# An antibody Fv against a bacterial DinB family protein

A histidine, flanked on its helix by two methionines, marked our site on a bacterial DinB family protein. Acidic side chains lay around this largely nonpolar patch.

The target sequence: MQTISASINPTFKTLIDELRDTCLETVKLINQMEIEHLTEDQMEEILGELSVSVMHLQMHAGFVKEEIDKED

The starting Fv: VH: QVQLVESGGGVVQPGRSLRLSCAASGFDFSRHAMHWVRQAPGKGLEWVAVMFTSGVKKDYVDSVKGRFTISRDNSKNTLYLQMNRLRAEDTAVYYCARDEYDPRRSGGTPRGLGMDVWGQGTTVTVSS VL: DIQMTQSPSSLSASVGDRVTITCRASQGFKYPVGWYQQKPGKAPKRLIYAASRLVSGVPSRFSGSGSGTEFTLTISSVQPEDFVTYYCLQEIFTSGTFGGGTKVEIK

Here is the predicted structure of the unmutated complex.
């Protein structure tokens, strides 16, 4: 079994890296929601940023899925 | 200062080609998806194409698929639109625009979706 | 494909009036919209993103609302500089579609 970085074509590796970046952003925002004593304004700001991050996550996950699903 | 400057417009006959350029400055170009949007004389805005950050994924409005090619050169901070087999209905002002999203952004930068920075536009006229 | 129907195509208002512009998506695919202002001879400027979030530096008289297939832009008290054209854009990223535009004219 080859390692992921040894066997991935450059296109797939790029898409995986972009997906990773978006995942890390989303997790960071989820963690920020869990901070104690947030004001209503602070929570609203975090939720707005999370909404944007999740939309990008959906898009990048789709790109990776497309590449996984390709024949040959 | 964050800036986008389009160039390469002109007057051409139907069936001919043009290549538009969009020079970016004042931000990390490689971190942003980029768009082309056009506006025919007296008409509304029409989204034309997007190029994602890696230069790998891209998409087009149906009316230009197979004729236009969007590309980017991150080493030159430049977005391109190659327009082949031009038609009269391609006559428009062409804007390039930055997508605001950057998952690695530094603090203090605006956040959101969509096109936060626009160029001034370059005019393409396709006529006999 | 999803079509964005923006209404009205034009409207007349006096300074101080409340103005409401509507944008509807043709089917239930549920991305939010952005709202853009365009002055004659200039590039568009984004006012609202993610349906309701105000871009930094945009006056608070602008607000956005809506979800699903129907979205609105509201100007609570229109000012002289607001008599320009407004567009919605569905934030899909792979096949974005602008509404047809709404020209706000002085009565």
């Amino acid at each position: 079994m080859q390692t992921i970085s040894a066997s991935i074509n450059p296109t797939f590796k790029t898409l995986i890296d972009e997906l990773r970046d978006t995942c890390l952003e989303t997790v960071k925002l989820i963690n920020q929601m869990e901070i104690e004593h947030l004001t209503e304004d602070q929570m609203e700001e975090i939720l707005g940023e999370l909404s944007v991050s999740v939309m990008h996550l959906q898009m990048h996950a789709g790109f990776v899925k497309e590449e996984i699903d390709k024949e040959d | 200062q964050v800036q986008l400057v389009e160039s390469g417009g002109g007057v051409v006959q139907p069936g001919r080609s043009l290549r538009l350029s969009c020079a970016a400055s004042g931000f990390d170009f490689s971190r942003h998806a980029m768009h082309w949007v056009r506006q025919a004389p007296g008409k509304g805005l029409e989204w034309v194409a997007v190029m994602f950050t890696s230069g790998v994924k891209k998409d087009y409005v149906d009316s230009v698929k197979g004729r236009f090619t969007i590309s980017r050169d991150n080493s030159k901070n430049t977005l391109y639109l190659q327009m082949n087999r031009l038609r009269a209905e391609d006559t428009a002002v062409y804007y390039c625009a930055r997508d605001e999203y950057d998952p690695r952004r530094s603090g203090g930068t605006p956040r959101g979706l969509g096109m936060d920075v626009w160029g001034q536009g370059t005019t393409v006229t396709v006529s006999s | 494909d999803i079509q964005m129907t923006q209404s009205p195509s034009s409207l007349s208002a006096s300074v101080g009036d409340r103005v409401t512009i509507t944008c509807r998506a043709s089917q239930g695919f549920k991305y939010p919209v952005g709202w853009y202002q365009q002055k004659p001879g200039k590039a568009p400027k984004r006012l609202i993103y993610a349906a309701s979030r105000l871009v930094s530096g945009v006056p608070s008289r602008f607000s956005g609302s809506g979800s699903g297939t129907e979205f609105t832009l509201t100007i609570s008290s229109v000012q002289p500089e607001d008599f320009v054209t407004y567009y919605c854009l569905q934030e899909i990223f792979t096949s974005g579609t602008f509404g047809g535009g709404t020209k706000v004219e002085i009565k």

Every structure and binding outcome here was a prediction, with no experimental measurement behind it. Residues are numbered sequentially along each chain, and those of the antibody are marked VH or VL. Each trial was built on the best design so far, which we'll call the parent sequence.

## VH V56→F, R111→K and G112→N

This variant, set against the parent sequence, was a weaker predicted binder. VH V56 had rested on target T11, VH R111 had formed a salt bridge with target E49, and VH G112 had grazed target V52. Lysine kept the charge, while the other substitutions added bulk. No reliable pose emerged, so the cause stayed open.

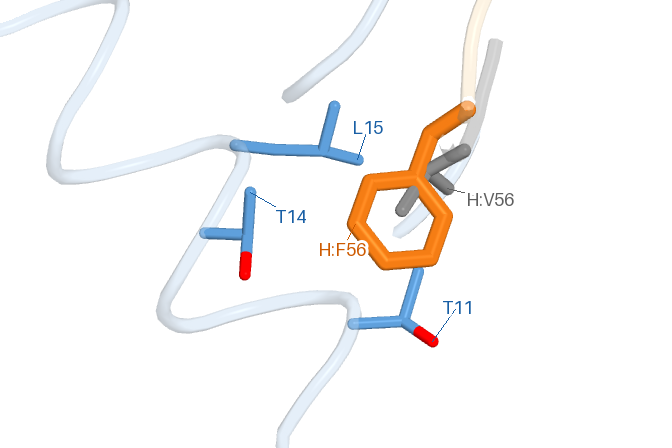
VH V56→F near target T11, T14 and L15, with the old side chain gray, the new one orange and target residues blue. Dashes in these pictures mark polar contacts in a single prediction; the description keeps to bonds found in a majority of the models.

## VH G112→L and VL F93→D

We changed VH G112 to leucine and VL F93 to aspartate, and the predicted outcome was a decline in binding. The phenylalanine had lain against target H56 and M59. The variant could not be placed with confidence, but a carboxylate beside methionine, or a side chain where glycine had been, could have been costly.

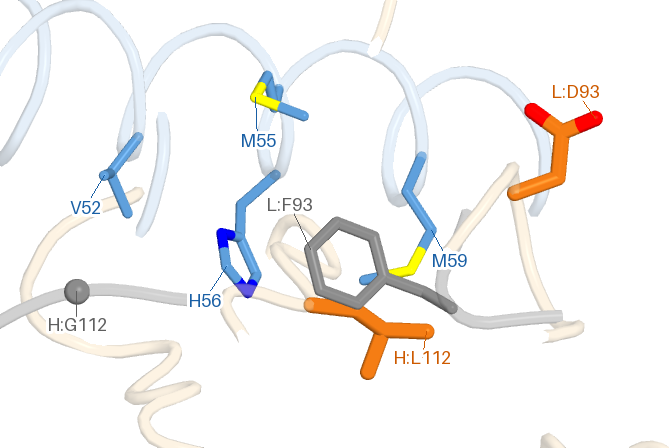
VL F93→D and VH G112→L, laid onto the earlier pose, with target V52, M55, H56 and M59.

## VH Y101→L and L113→V

Binding was evaluated for this pair, which hurt it in the prediction. Both positions, in CDR-H3, had touched target H56, and VH L113 had also covered target V52 and M55. The new pose was uncertain, though smaller side chains may have left that patch poorly filled.

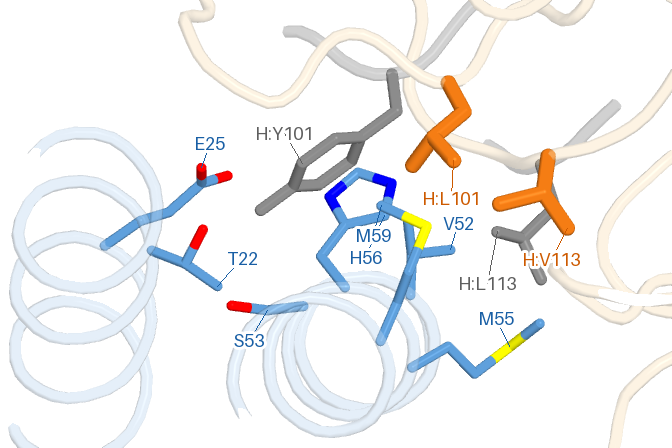
VH Y101→L and L113→V with target residues including V52, M55 and H56.

## VH R104→F and VL P32→S

When we assessed these substitutions, the binder was predicted to perform about like the parent sequence. VH F104 gave up the salt bridge to target D21 and lay along target D17, E18 and D21. VL S32 only brushed target M55, which VL F29 now met in place of VL Y31, while VL K30 and Y31 reached target E44. Gains and losses apparently balanced, and neither substitution was kept.

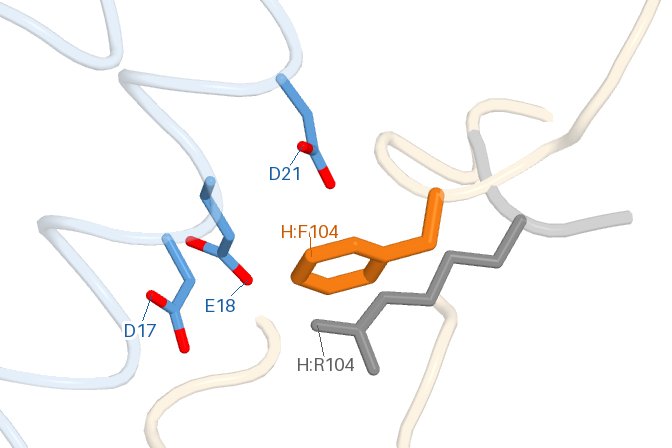
VH R104→F with target D17, E18 and D21, the old binder laid onto the new pose.

## VH Y101→G and VL Y49→F

Predicted affinity for this variant went down. Glycine removed the ring that had leaned on target H56, whereas VL Y49, in the framework, had made no lasting contact. That made the lost ring the likelier cause, although no dependable pose confirmed it.

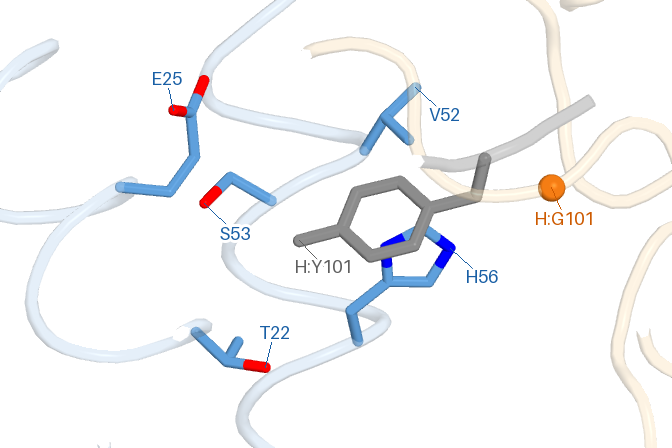
VH Y101→G with target T22, E25, V52, S53 and H56.

## VH F52→Y, V56→L and G112→M

Against the parent sequence, this variant was modelled as a weaker binder. VH F52 had sat against target M59 and F63, nonpolar company for an added hydroxyl. The other substitutions enlarged residues beside target T11 and V52. With the pose unresolved, we could not separate their effects.

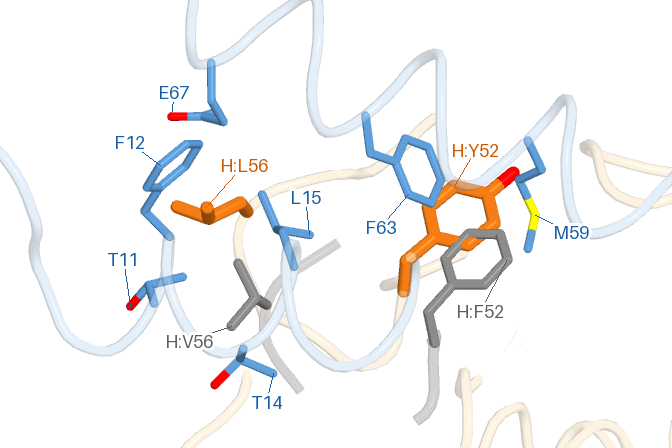
VH V56→L and F52→Y with target residues including T11, L15, M59 and F63.

## VH Y101→M and VL Y49→A

With methionine at VH 101 and alanine at VL 49, the computed outcome was a decline in binding. No trustworthy pose resulted. A flexible chain may have been a poor substitute for a flat ring against target H56, though trimming the framework could also have mattered.

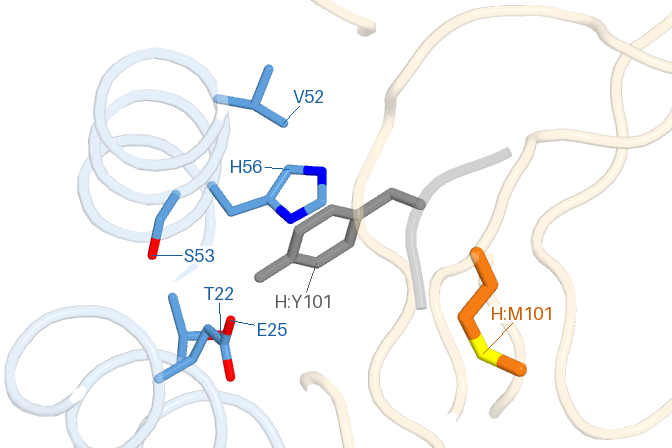
VH Y101→M with target T22, E25, V52, S53 and H56.

## VL E91→Y and F93→P

We evaluated these CDR-L3 substitutions, which helped predicted binding. The pose shifted, and VL P93 met target M55 as well as H56 and M59. VL I92 joined it on M55 and VL T94 reached M59, while VL Y31 left M55. VL Y91 made only glancing contact, so shedding a negative charge near an acidic target may have counted for more than the ring. This became the parent sequence.

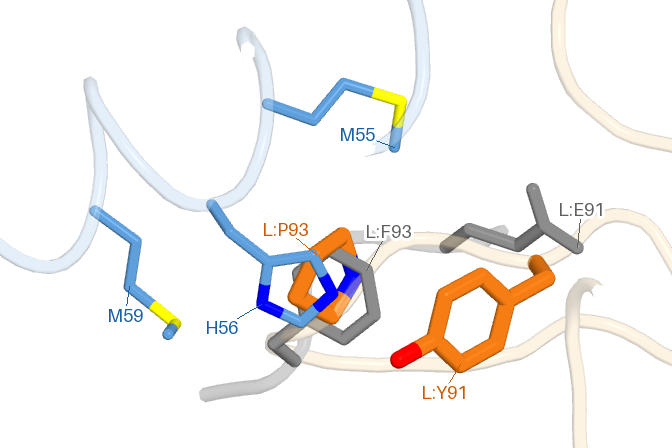
VL F93→P and E91→Y with target M55, H56 and M59.

## VH P103→D and VL P93→L

Assessed with both prolines replaced, the binder was predicted to underperform the parent sequence badly. VH P103 had rested against target D21 and E25, where an aspartate would probably be repelled. VL P93 had occupied the histidine and methionine patch. The new arrangement could not be established.

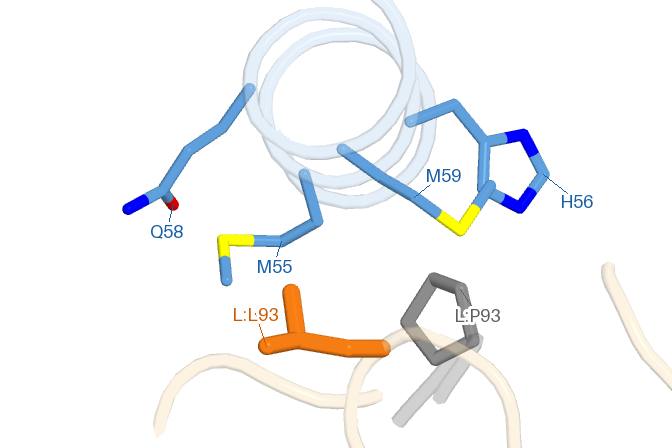
VL P93→L with target M55, H56, Q58 and M59.

## VL P93→F

Predicted affinity for this variant went up, making it the parent sequence. Phenylalanine touched the same target M55, H56 and M59, but the pose moved again. VH Y101 gained a hydrogen bond to target H60, and VH P103 left target D21 for E18 and H60. The VH S54 backbone lost its bond to target E18.

Notice that only VL E91→Y now separated this design from the start, so that substitution was favorable on its own.

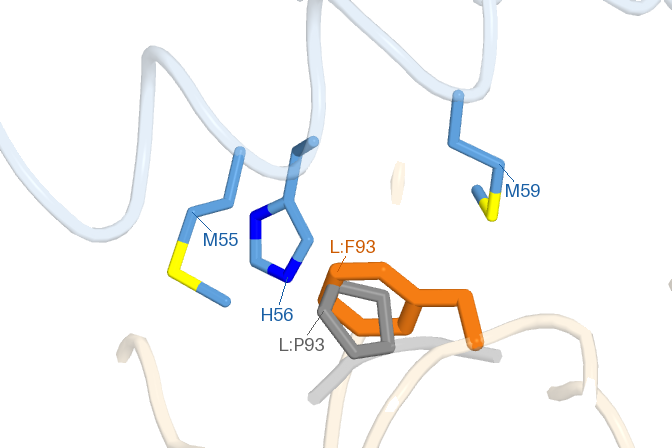
VL P93→F with target M55, H56 and M59.

## VH P103→Y and VL F29→N

This variant was a far weaker predicted binder than the parent sequence, and its pose was unsettled. VH P103 had nestled against target E18 and H60, whereas VL F29 had no consistent partner. Tyrosine may have crowded the site or cost CDR-H3 the shape that proline imposed.

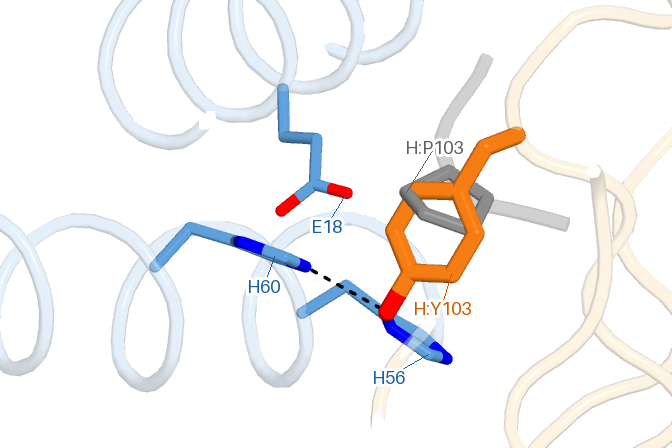
VH P103→Y with target E18, H56 and H60.

## VH T53→R, VL Y91→M and F93→P

We made these changes together, and the predicted outcome was an improvement in binding. VH T53 had hydrogen-bonded to target E18. The longer, positive arginine lay along E18 and formed a salt bridge with target D21. VH S54 gained target L15, and VH P103 returned to D21 as the contacts with target H60 disappeared.

VL M91, like the tyrosine, had no steady contact, and VL P93 covered the same patch as phenylalanine. The salt bridge was a plausible source of the gain, but it was never isolated. All three substitutions were carried forward.

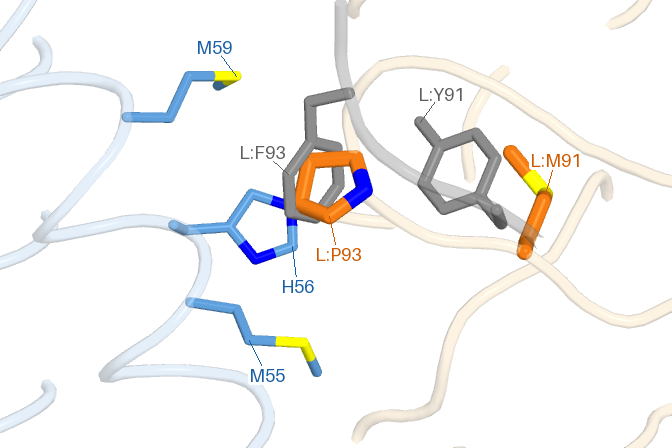
VL F93→P and Y91→M with target M55, H56 and M59.

## VH V56→P and P103→Y

Evaluated together, these substitutions severely hurt predicted binding. VH V56 had touched target T11, and VH P103 had touched target D21 and E25. Adding one proline and removing another could have distorted both loops, but we had no credible pose to check.

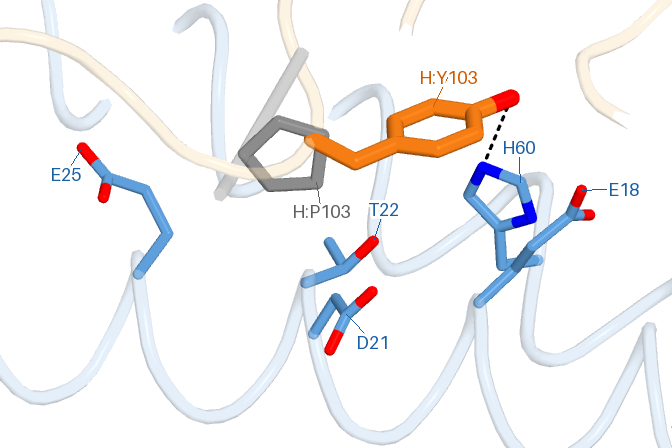
VH P103→Y with target E18, D21, T22, E25 and H60.

## VL Y31→M and P32→S

We assessed this CDR-L1 pair, and the binder was predicted to outperform the parent sequence. VL Y31 had been back against target M55, but methionine settled on target G48 and V52, a small nonpolar surface suited to a flexible side chain. VL F29 moved onto target S51 and M55, and VH Y101 gained a hydrogen bond to target E25.

Neither proline nor serine at VL 32 held a steady contact. Still, VL F29 had also reached M55 in the earlier P32→S trial, hinting that serine let the loop rearrange. Both substitutions entered the parent sequence.

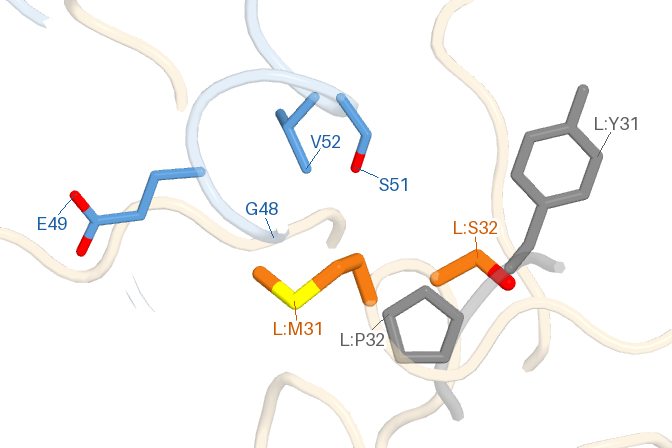
VL Y31→M and P32→S with target G48, E49, S51 and V52, the old binder laid onto the new pose.

## VH R53→Q, S54→P and Y101→S

Predicted affinity for this variant fell steeply. Glutamine lacked the charge for the salt bridge to target D21, and proline altered the residue beside target L15. Serine was probably too short to match VH Y101, which had bonded to target T22 and E25 while touching H56. The pose was too uncertain to apportion the loss.

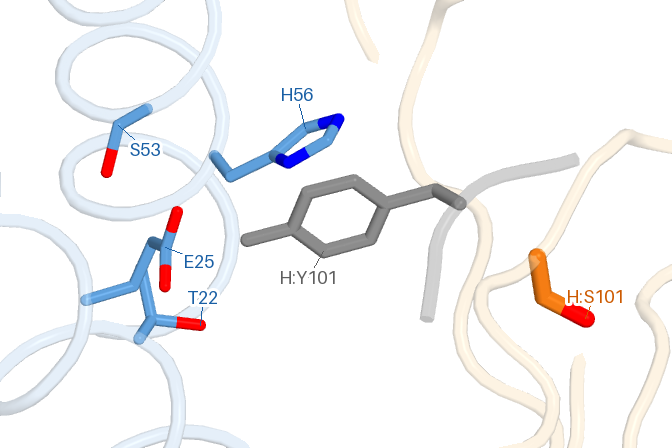
VH Y101→S with target T22, E25, S53 and H56.

## VH P103→R and VL P93→L

Set against the parent sequence, this variant was expected to bind far more weakly. Despite its complementary charge, VH R103 held neither target D21 nor E25, and VH Y101 lost its hydrogen bonds. VL L93 kept target M55 but lost H56 and M59, and VL I92 slipped off M55. At VH 103, shape seemed to matter more than charge.

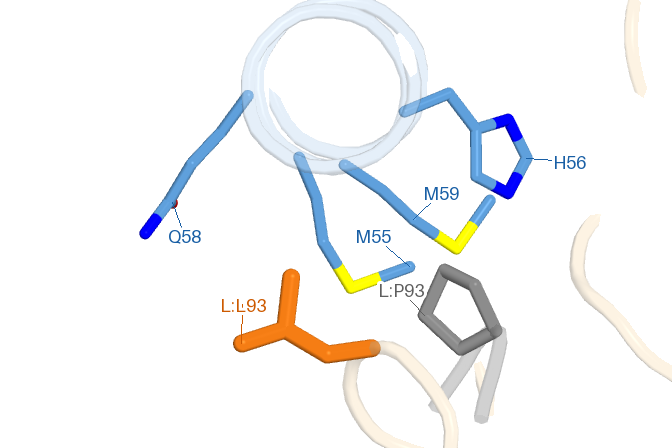
VL P93→L with target M55, H56, Q58 and M59.

## VH Y101→N and L113→T

We put smaller, polar residues at both positions, and the computed outcome was a large decline in binding. Neither held the target. VH 101 lost target T22, E25 and H56, and VH 113 lost target V52 and M55. The VH R53 salt bridge to target D21 also broke, suggesting that the damage spread beyond CDR-H3.

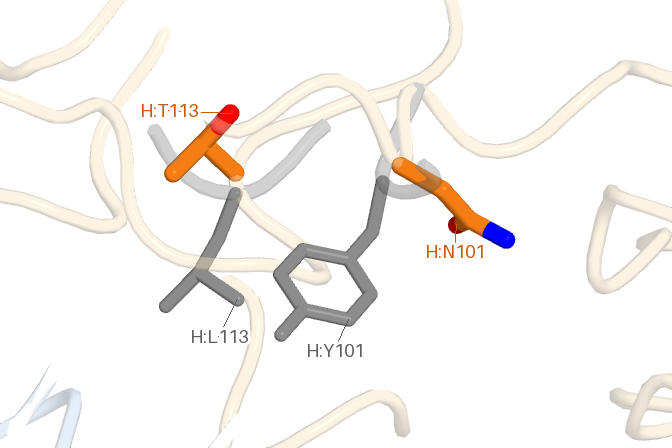
VH Y101→N and L113→T, the old binder laid onto the new pose, with no target residue close enough to draw.

## What this target asked of a binder

The best design carried VH T53→R with VL Y31→M, P32→S, E91→M and F93→P. It was predicted to bind far better than the start, with moderate confidence in its modelled interface.

Its sequence: VH: QVQLVESGGGVVQPGRSLRLSCAASGFDFSRHAMHWVRQAPGKGLEWVAVMFRSGVKKDYVDSVKGRFTISRDNSKNTLYLQMNRLRAEDTAVYYCARDEYDPRRSGGTPRGLGMDVWGQGTTVTVSS VL: DIQMTQSPSSLSASVGDRVTITCRASQGFKMSVGWYQQKPGKAPKRLIYAASRLVSGVPSRFSGSGSGTEFTLTISSVQPEDFVTYYCLQMIPTSGTFGGGTKVEIK

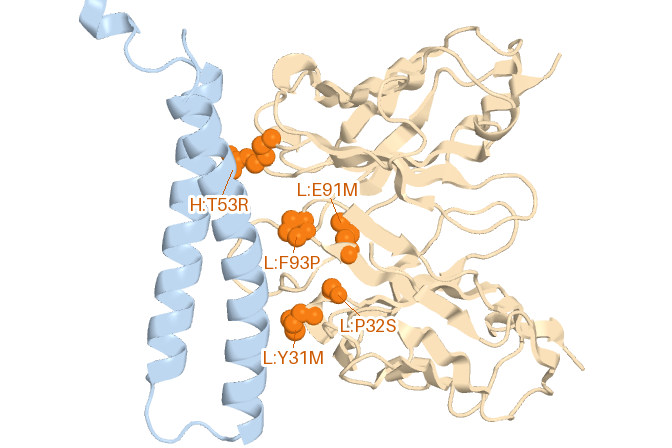
The final complex, with the target pale blue, the binder pale orange and side chains that differ from the start as orange spheres.

The predictions favored nonpolar cover around target V52, M55, H56, M59 and F63, supplied by VH F52 and L113 and by VL F29, M31 and I92. VL 93 accepted proline or phenylalanine, and VL 91 did better uncharged. VH 101 appeared to need tyrosine, with its ring on target H56 and its hydroxyl available to T22 and E25.

Around that core, the models favored positive side chains facing acidic ones: VH R53 at target D21, VH K57 at E66 and E67, VH R111 at E25 and E49, VL K30 at E44 and VL R53 at E49.

They argued against replacing VH Y101 or P103, shrinking VH L113, enlarging VH G112, changing VH V56, or putting aspartate or leucine at VL 93. Each of those came with other substitutions, so these cautions remained inferences.